# Engineering a nanobody against a DUF4325 domain-containing protein

The target is a DUF4325 domain-containing protein from unclassified Bdellovibrionales.

Target sequence: MKILMMNKYGSVLTGREFGKDTMEKIARNIEYPVCLDFLGVNSLGSSFADEVIIPIAKNQQNKITVQNVKTAVWDCLQDVATDGGIEIDRSIT

Starting nanobody, numbered sequentially along the chain: QVQLQESGGGLVQPGGSLRLSCAASGSVSSVSFYGWYRQPPGKQREWVATILSSGSTMYADSVKGRFAISRDNAKNTVYLQMNDLKPEDTAVYYCNAWVGSRESWGQGTQVTVSS

Structure prediction before any mutation:
Amino acid sequence: MKILMMNKYGSVLTGREFGKDTMEKIARNIEYPVCLDFLGVNSLGSSFADEVIIPIAKNQQNKITVQNVKTAVWDCLQDVATDGGIEIDRSIT
Amino acid sequence: QVQLQESGGGLVQPGGSLRLSCAASGSVSSVSFYGWYRQPPGKQREWVATILSSGSTMYADSVKGRFAISRDNAKNTVYLQMNDLKPEDTAVYYCNAWVGSRESWGQGTQVTVSS
Repeated sequence: MKILMMNKYGSVLTGREFGKDTMEKIARNIEYPVCLDFLGVNSLGSSFADEVIIPIAKNQQNKITVQNVKTAVWDCLQDVATDGGIEIDRSIT
Repeated sequence: QVQLQESGGGLVQPGGSLRLSCAASGSVSSVSFYGWYRQPPGKQREWVATILSSGSTMYADSVKGRFAISRDNAKNTVYLQMNDLKPEDTAVYYCNAWVGSRESWGQGTQVTVSS
């Protein structure tokens, strides 16, 4: 499993169009499966997560692993995972 | 740094079993997760399995139900139990580990499945 650093895209990850643009950049070089690292990410929006987290999980058996998540980011990820029918695991770090 | 050493590869008949070991040394308490990869002859390296520090596991579809990843924390060793082996499982098997954003690799062990 590879680590993808989400802070490369900013500290505030919100908006559907930003999510679409970000996923296009990610998709060019991604090696599945990935663990998403949220170090330095302060905010995650559900529309951004729908466009990035859901497609990534769909390419790796409907599962996503995350690490270095702040409480607000974790809460968003859990809501998106529930609504998107994906399993989410938090790495212990 | 984490140093990794694979062992347990060999020649096996189709339908047979092997258990690979990966001995980890160095900064092992800092490892986020371990994994197994394989490189079939003339092909790119592909992911096989992952074990998180929590004990949660993930598998590639091609090995799910036949392979099992596990760890022994007392021995700092990761295992890959390979059952119902097929000729397509023939590859060099590598273990790896992630510490922060740094990836460490072993040297690999050859598995050959042939009659």

Every structure and effect described here is computed from a model of the interface, not measured.

## Round 1: S32T and F33M

The pair S32T and F33M, both in CDR1, is predicted to underperform the baseline, initially the starting nanobody. S32 only grazes target Q67, S91 and T93, whereas F33 rests against target M1, I3 and C35. The variant cannot be placed reliably on the target. Flexible methionine may fill this nonpolar patch less well than a flat ring, although either change could be responsible. Both are discarded.

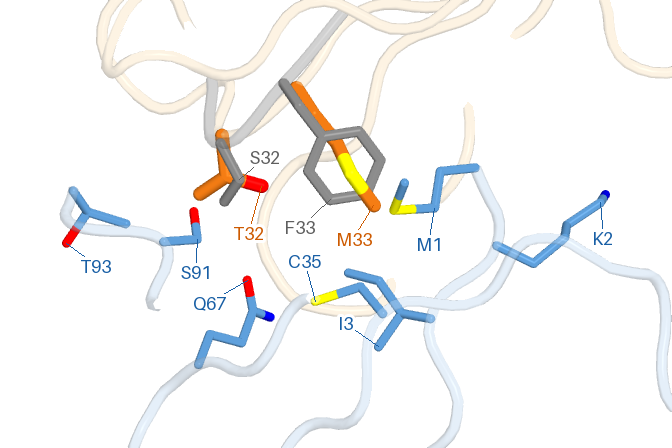
S32T and F33M near target M1, I3, C35 and Q67, with old side chains gray, new ones orange and target residues blue. In every panel, a dashed line is a polar contact in that particular model; the text counts only contacts that most of the models share.

## Round 2: L52R and G100R

The L52R and G100R variant is expected to lose a great deal of affinity. In the baseline, L52 of CDR2 lies against target T65, and G100 of CDR3 brushes target I3. No dependable binding geometry emerges for the variant. Long, charged arginines may be hard to accommodate at one or both sites, and neither is kept.

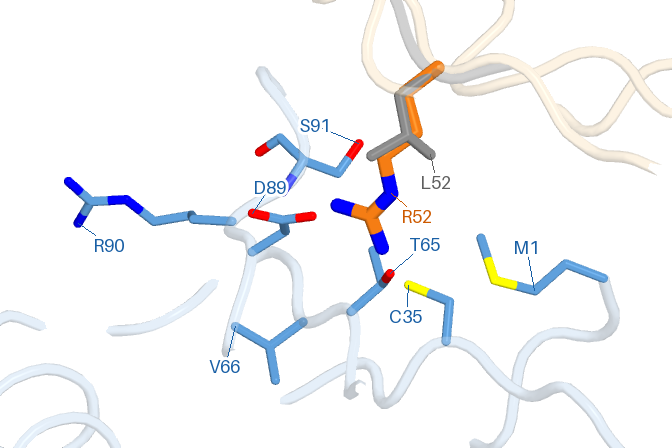
L52R laid onto the baseline pose, near target C35, T65 and D89.

## Round 3: F33W

The F33W variant, set against the baseline, is a weaker predicted binder. Tryptophan preserves the aromatic character that F33 presents to target M1, I3 and C35, yet the pose becomes uncertain. This suggests that the patch selects for size and shape as well as hydrophobicity. F33 stays.

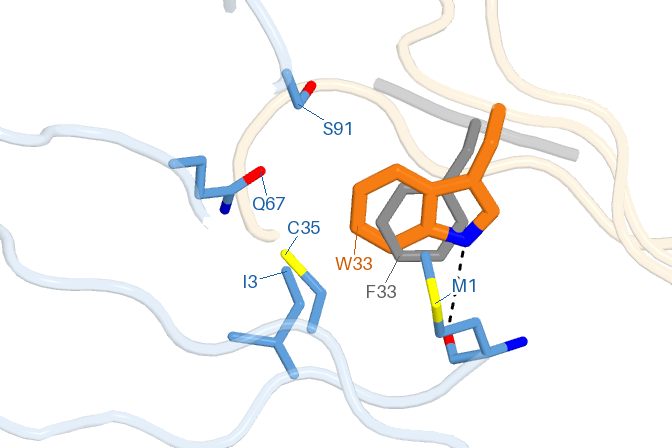
F33W beside target M1, I3 and C35.

## Round 4: T50I

What T50I does is reduce predicted binding sharply. T50, in CDR2, sits against target M1. Isoleucine might seem a natural partner for methionine, but the variant has no convincing pose. The extra bulk or the missing hydroxyl may be the cause, and threonine is retained.

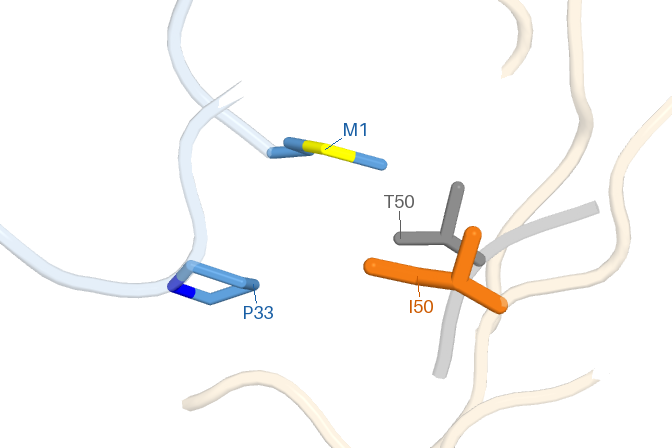
T50I beside target M1 and P33.

## Round 5: S32Y and F33W

Together, S32Y and F33W are predicted to fall short of the baseline. They enlarge neighbouring CDR1 side chains, one near target Q67, S91 and T93, the other on target M1, I3 and C35. The resulting complex is too uncertain to interpret. Since F33W alone is also unfavorable, the tyrosine's contribution is unclear. Both are dropped.

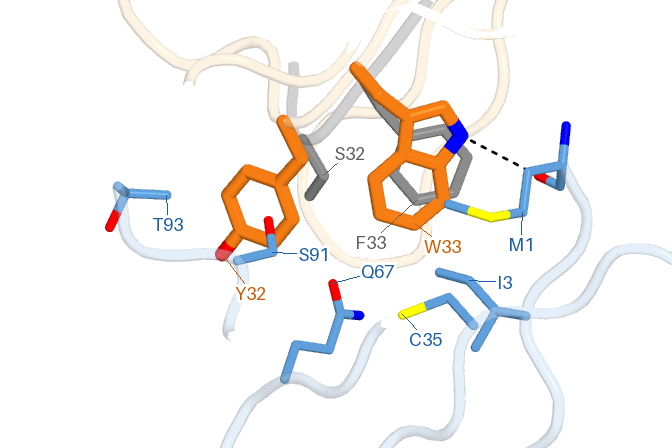
S32Y and F33W near target M1, I3, C35, Q67 and S91.

## Round 6: S101Y

The S101Y variant is expected to gain affinity for the target. S101, in CDR3, makes no consistent contact. Tyrosine lies against target I3, M5 and D37 and forms hydrogen bonds with target D37 and N68. A long ring tipped with a hydroxyl appears to suit this mixed nonpolar and polar surface. The variant becomes the baseline.

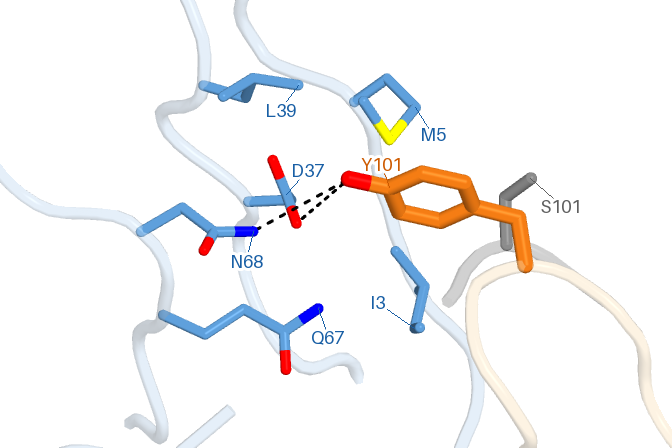
S101Y among target I3, M5, D37 and N68.

## Round 7: S53D

The S53D variant, compared with the baseline, is a stronger predicted binder. S53 in CDR2 hardly reaches target I92, whereas aspartate settles against it. No salt bridge appears at this position, so the benefit may come from closer contact with the end of the target chain. S53D joins S101Y in the baseline.

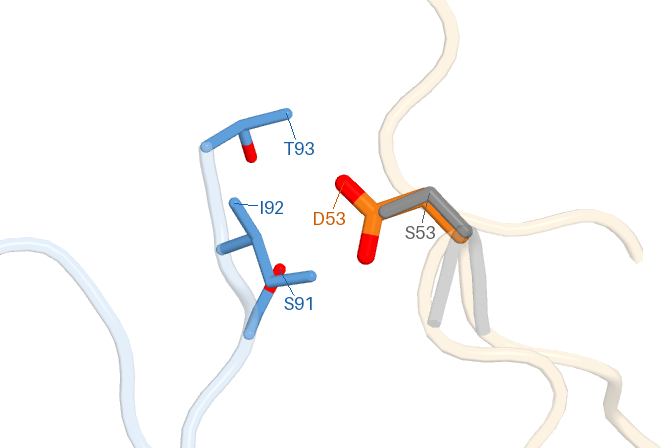
S53D beside target S91, I92 and T93.

## Round 8: G100T

The effect of G100T is to reduce predicted binding. Glycine and threonine alike only skim target I3, so the contacts do not explain the loss. In this CDR3, threonine may restrict the backbone without gaining an interaction in return. The baseline is unchanged.

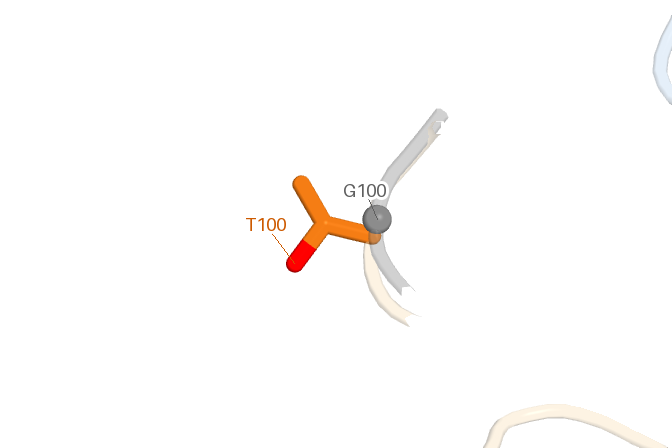
G100T, with no target residue close enough to be drawn.

## Round 9: S32T

S32T is predicted to roughly match the baseline. In the current complex, S32 forms a hydrogen bond with target T93. Threonine gives up that bond and lightly touches target Q67 and S91, which suggests that the bond contributes little here. With no clear gain, serine stays.

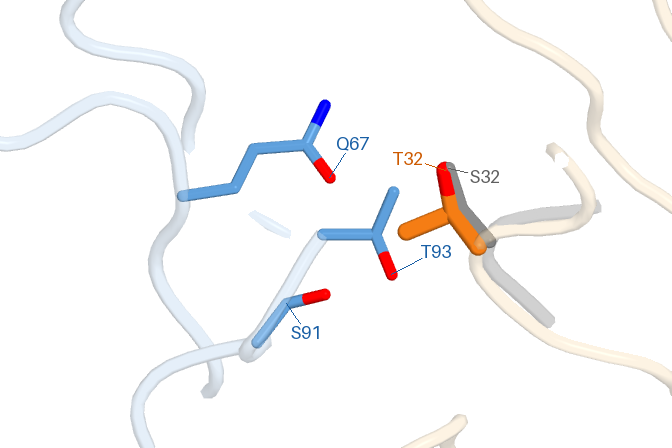
S32T near target Q67, S91 and T93.

## Round 10: Y101K

The Y101K variant is expected to lose much of its affinity. The tyrosine's packing against target I3, M5 and D37 disappears, as do its hydrogen bonds to target D37 and N68. The nanobody adopts a different pose, in which lysine forms a salt bridge with target D50. That charge pair apparently cannot compensate for the original arrangement, and Y101 is retained.

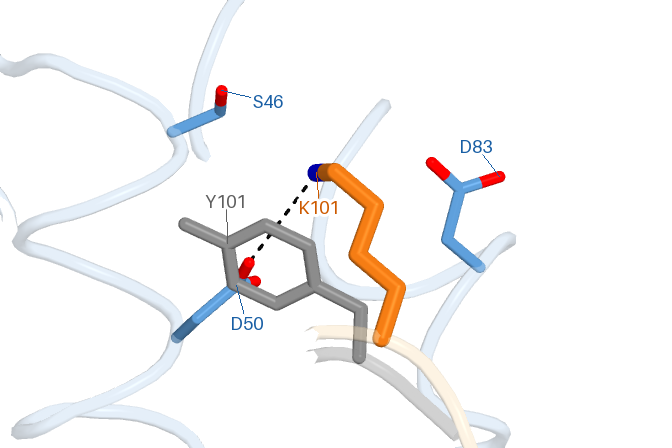
Y101K near target S46, D50 and D83, with the old binder laid onto the new pose.

## Round 11: S32D

The S32D variant, set against the baseline, is a far weaker predicted binder. A carboxylate replaces the hydroxyl of S32, the hydrogen-bonding partner of target T93, and no reliable pose remains. Threonine loses that bond harmlessly in round 9, so aspartate's charge or shape is the likelier problem. The change is rejected.

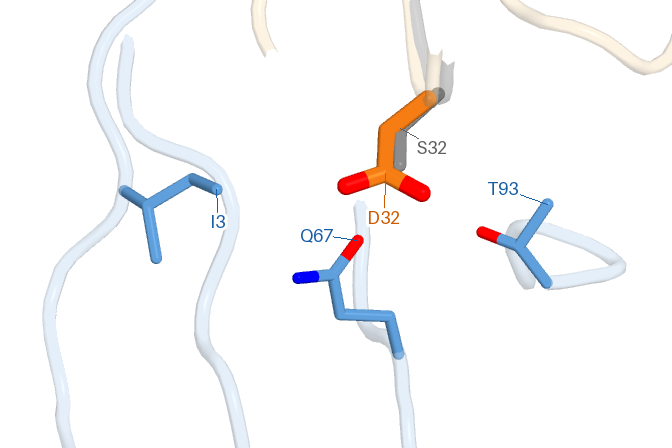
S32D laid onto the baseline pose, near target I3, Q67 and T93.

## Round 12: E103G

What E103G does is weaken predicted binding greatly. E103, in CDR3, lies along target K2 and forms a salt bridge with it. Glycine offers neither the charge nor the packing surface, and the variant's placement is uncertain. The pairing probably anchors the loop, although added flexibility may also matter. E103 stays.

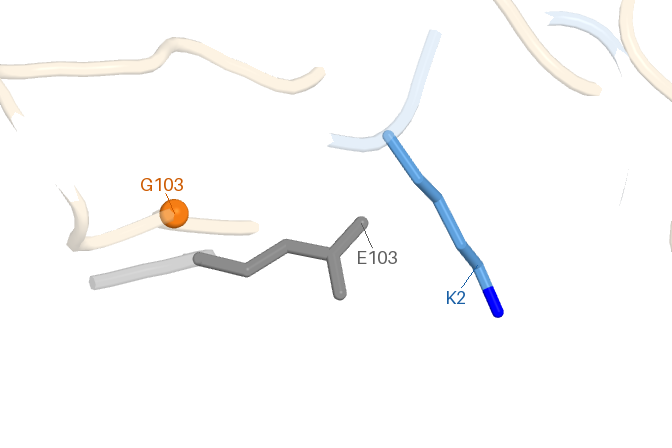
E103G beside target K2.

## Round 13: W98A and G100T

The CDR3 pair W98A and G100T is predicted to outperform the baseline by a wide margin. W98 contacts target K2 and I3 and donates a hydrogen bond to the backbone of target M1; alanine keeps only the I3 contact. T100, however, now rests on target M5 and forms hydrogen bonds with target D37 and N68, while Y101 gives up target I3 and D37. Elsewhere, S32 gains hydrogen bonds to target Q67 and S91, and binder S56 gains one to target D89.

G100T alone is unfavorable on this same baseline in round 8, so removing the bulky tryptophan plausibly lets the loop settle where threonine becomes useful. W98A is not tested alone. Both changes enter the baseline.

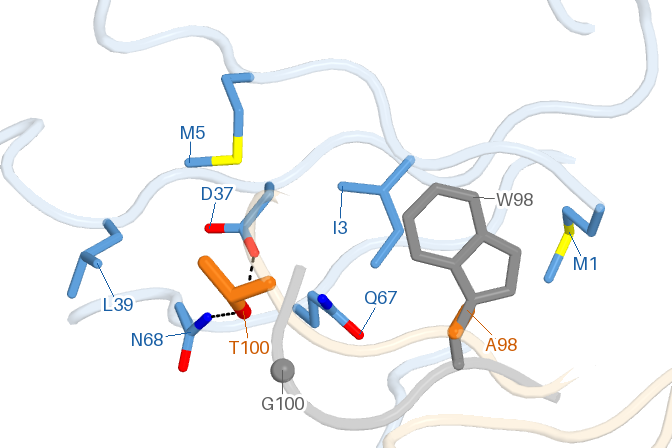
W98A and G100T near target M1, I3, M5, D37 and N68.

## Round 14: T100Y

The T100Y variant is expected to lose affinity. Threonine's contacts with target M5, D37 and N68 give way to a hydrogen bond from the tyrosine's backbone to target Q67. Binder A98 also loses target I3, Y101 its bond to target N7, and S32 its bond to target S91. The ring seems too large for the site, so T100 remains.

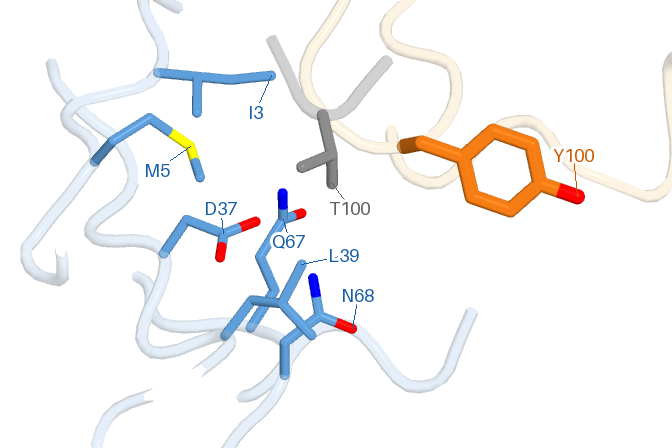
T100Y near target M5, D37, Q67 and N68.

## Round 15: S32T and A98V

The S32T and A98V variant, relative to the baseline, is a much weaker predicted binder. Valine still meets target I3, but T32 lacks serine's bonds to target Q67 and S91, and T100 loses target M5, D37 and N68. New backbone hydrogen bonds from binder T57 and T100 to target K63 and Q67, respectively, do not compensate. Bulk at position 98 may again displace T100, though S32T could also be costly on this baseline. Neither is kept.

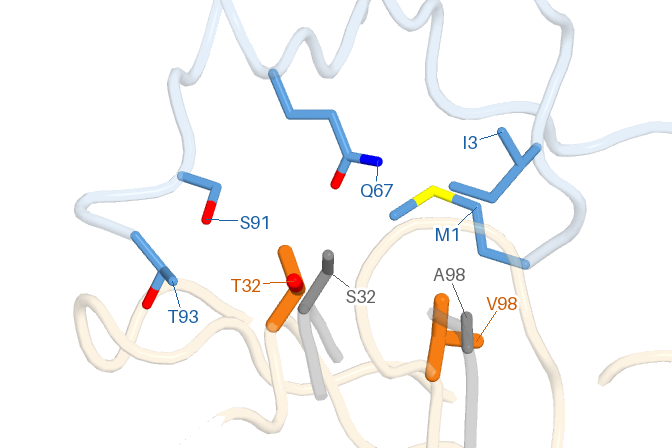
S32T and A98V near target I3, Q67 and S91.

## Round 16: V99G and E103L

The effect of V99G with E103L is to cut predicted binding steeply. V99 makes only glancing contact with target I3, while E103 supplies the salt bridge to target K2, which leucine cannot form. No trustworthy pose results. Loss of the charge would agree with round 12, but glycine may also loosen CDR3. Both changes are discarded.

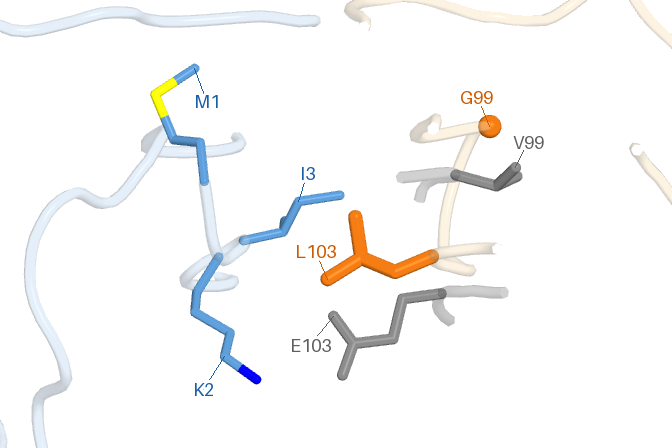
V99G and E103L near target M1, K2 and I3.

## Round 17: Y101T

Y101T is predicted to underperform the baseline. Y101 now lies against target M5 and L39 and bonds to target N7; threonine retains only M5. Binder D53 gains contact with target T93, but T100 leaves target M5, and the hydrogen bonds from S32 to target S91 and S56 to target D89 vanish. The shorter side chain probably cannot span this surface, and tyrosine stays.

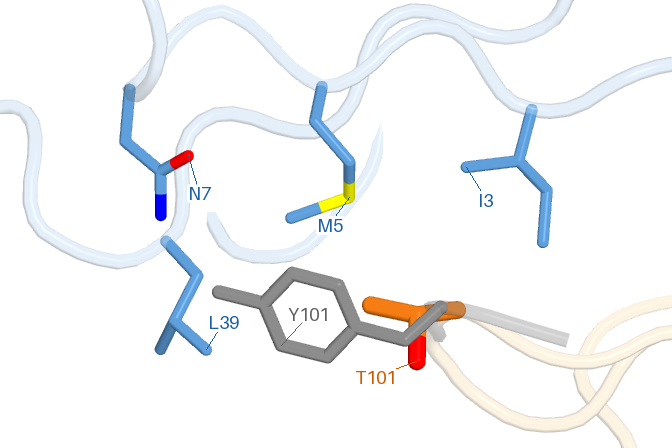
Y101T near target M5, N7 and L39.

## The final design

The best predicted design is the baseline from round 13, carrying S53D, W98A, G100T and S101Y. It is expected to bind far more strongly than the starting nanobody, and its interface is modelled with confidence.

Final sequence: QVQLQESGGGLVQPGGSLRLSCAASGSVSSVSFYGWYRQPPGKQREWVATILDSGSTMYADSVKGRFAISRDNAKNTVYLQMNDLKPEDTAVYYCNAAVTYRESWGQGTQVTVSS

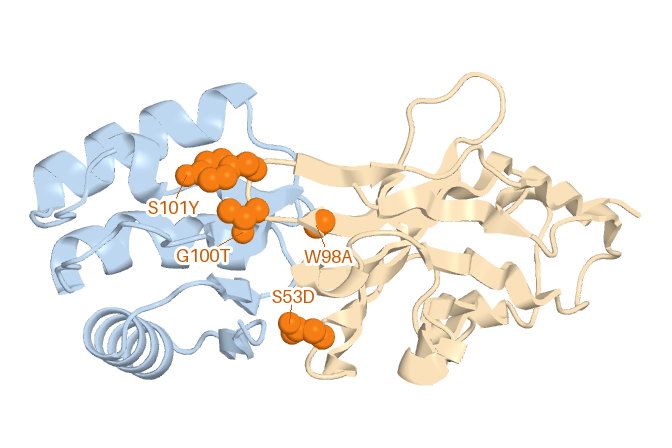
The final complex, with the target pale blue, the binder pale orange and the side chains changed by S53D, W98A, G100T and S101Y as orange spheres.

## What the target asks of a binder

Around the target's first residues, the predictions favor a close fit: binder F33 on target M1, I3 and C35, binder T50 against target M1, and acidic E103 opposite target K2. Binder Y37, W47, M58, Y59 and D61 also contact the target, but their preferences are untested.

In CDR3, they favor a small A98 together with T100, which reaches target D37 and N68, and an aromatic Y101 across target M5 and L39. Toward the target's other end, they favor a small, neutral S32 near target Q67 and S91, and D53 against target I92, with L52 retained on target T65.

The predictions disfavor enlarging binder positions 33 and 50, introducing aspartate at 32, replacing the ring at 101 and removing the acid at 103. Tyrosine at 100 also fares poorly, as do paired arginines at 52 and 100. Positions 98 and 100 are best designed together, since threonine at 100 is favored here only in company with alanine at 98.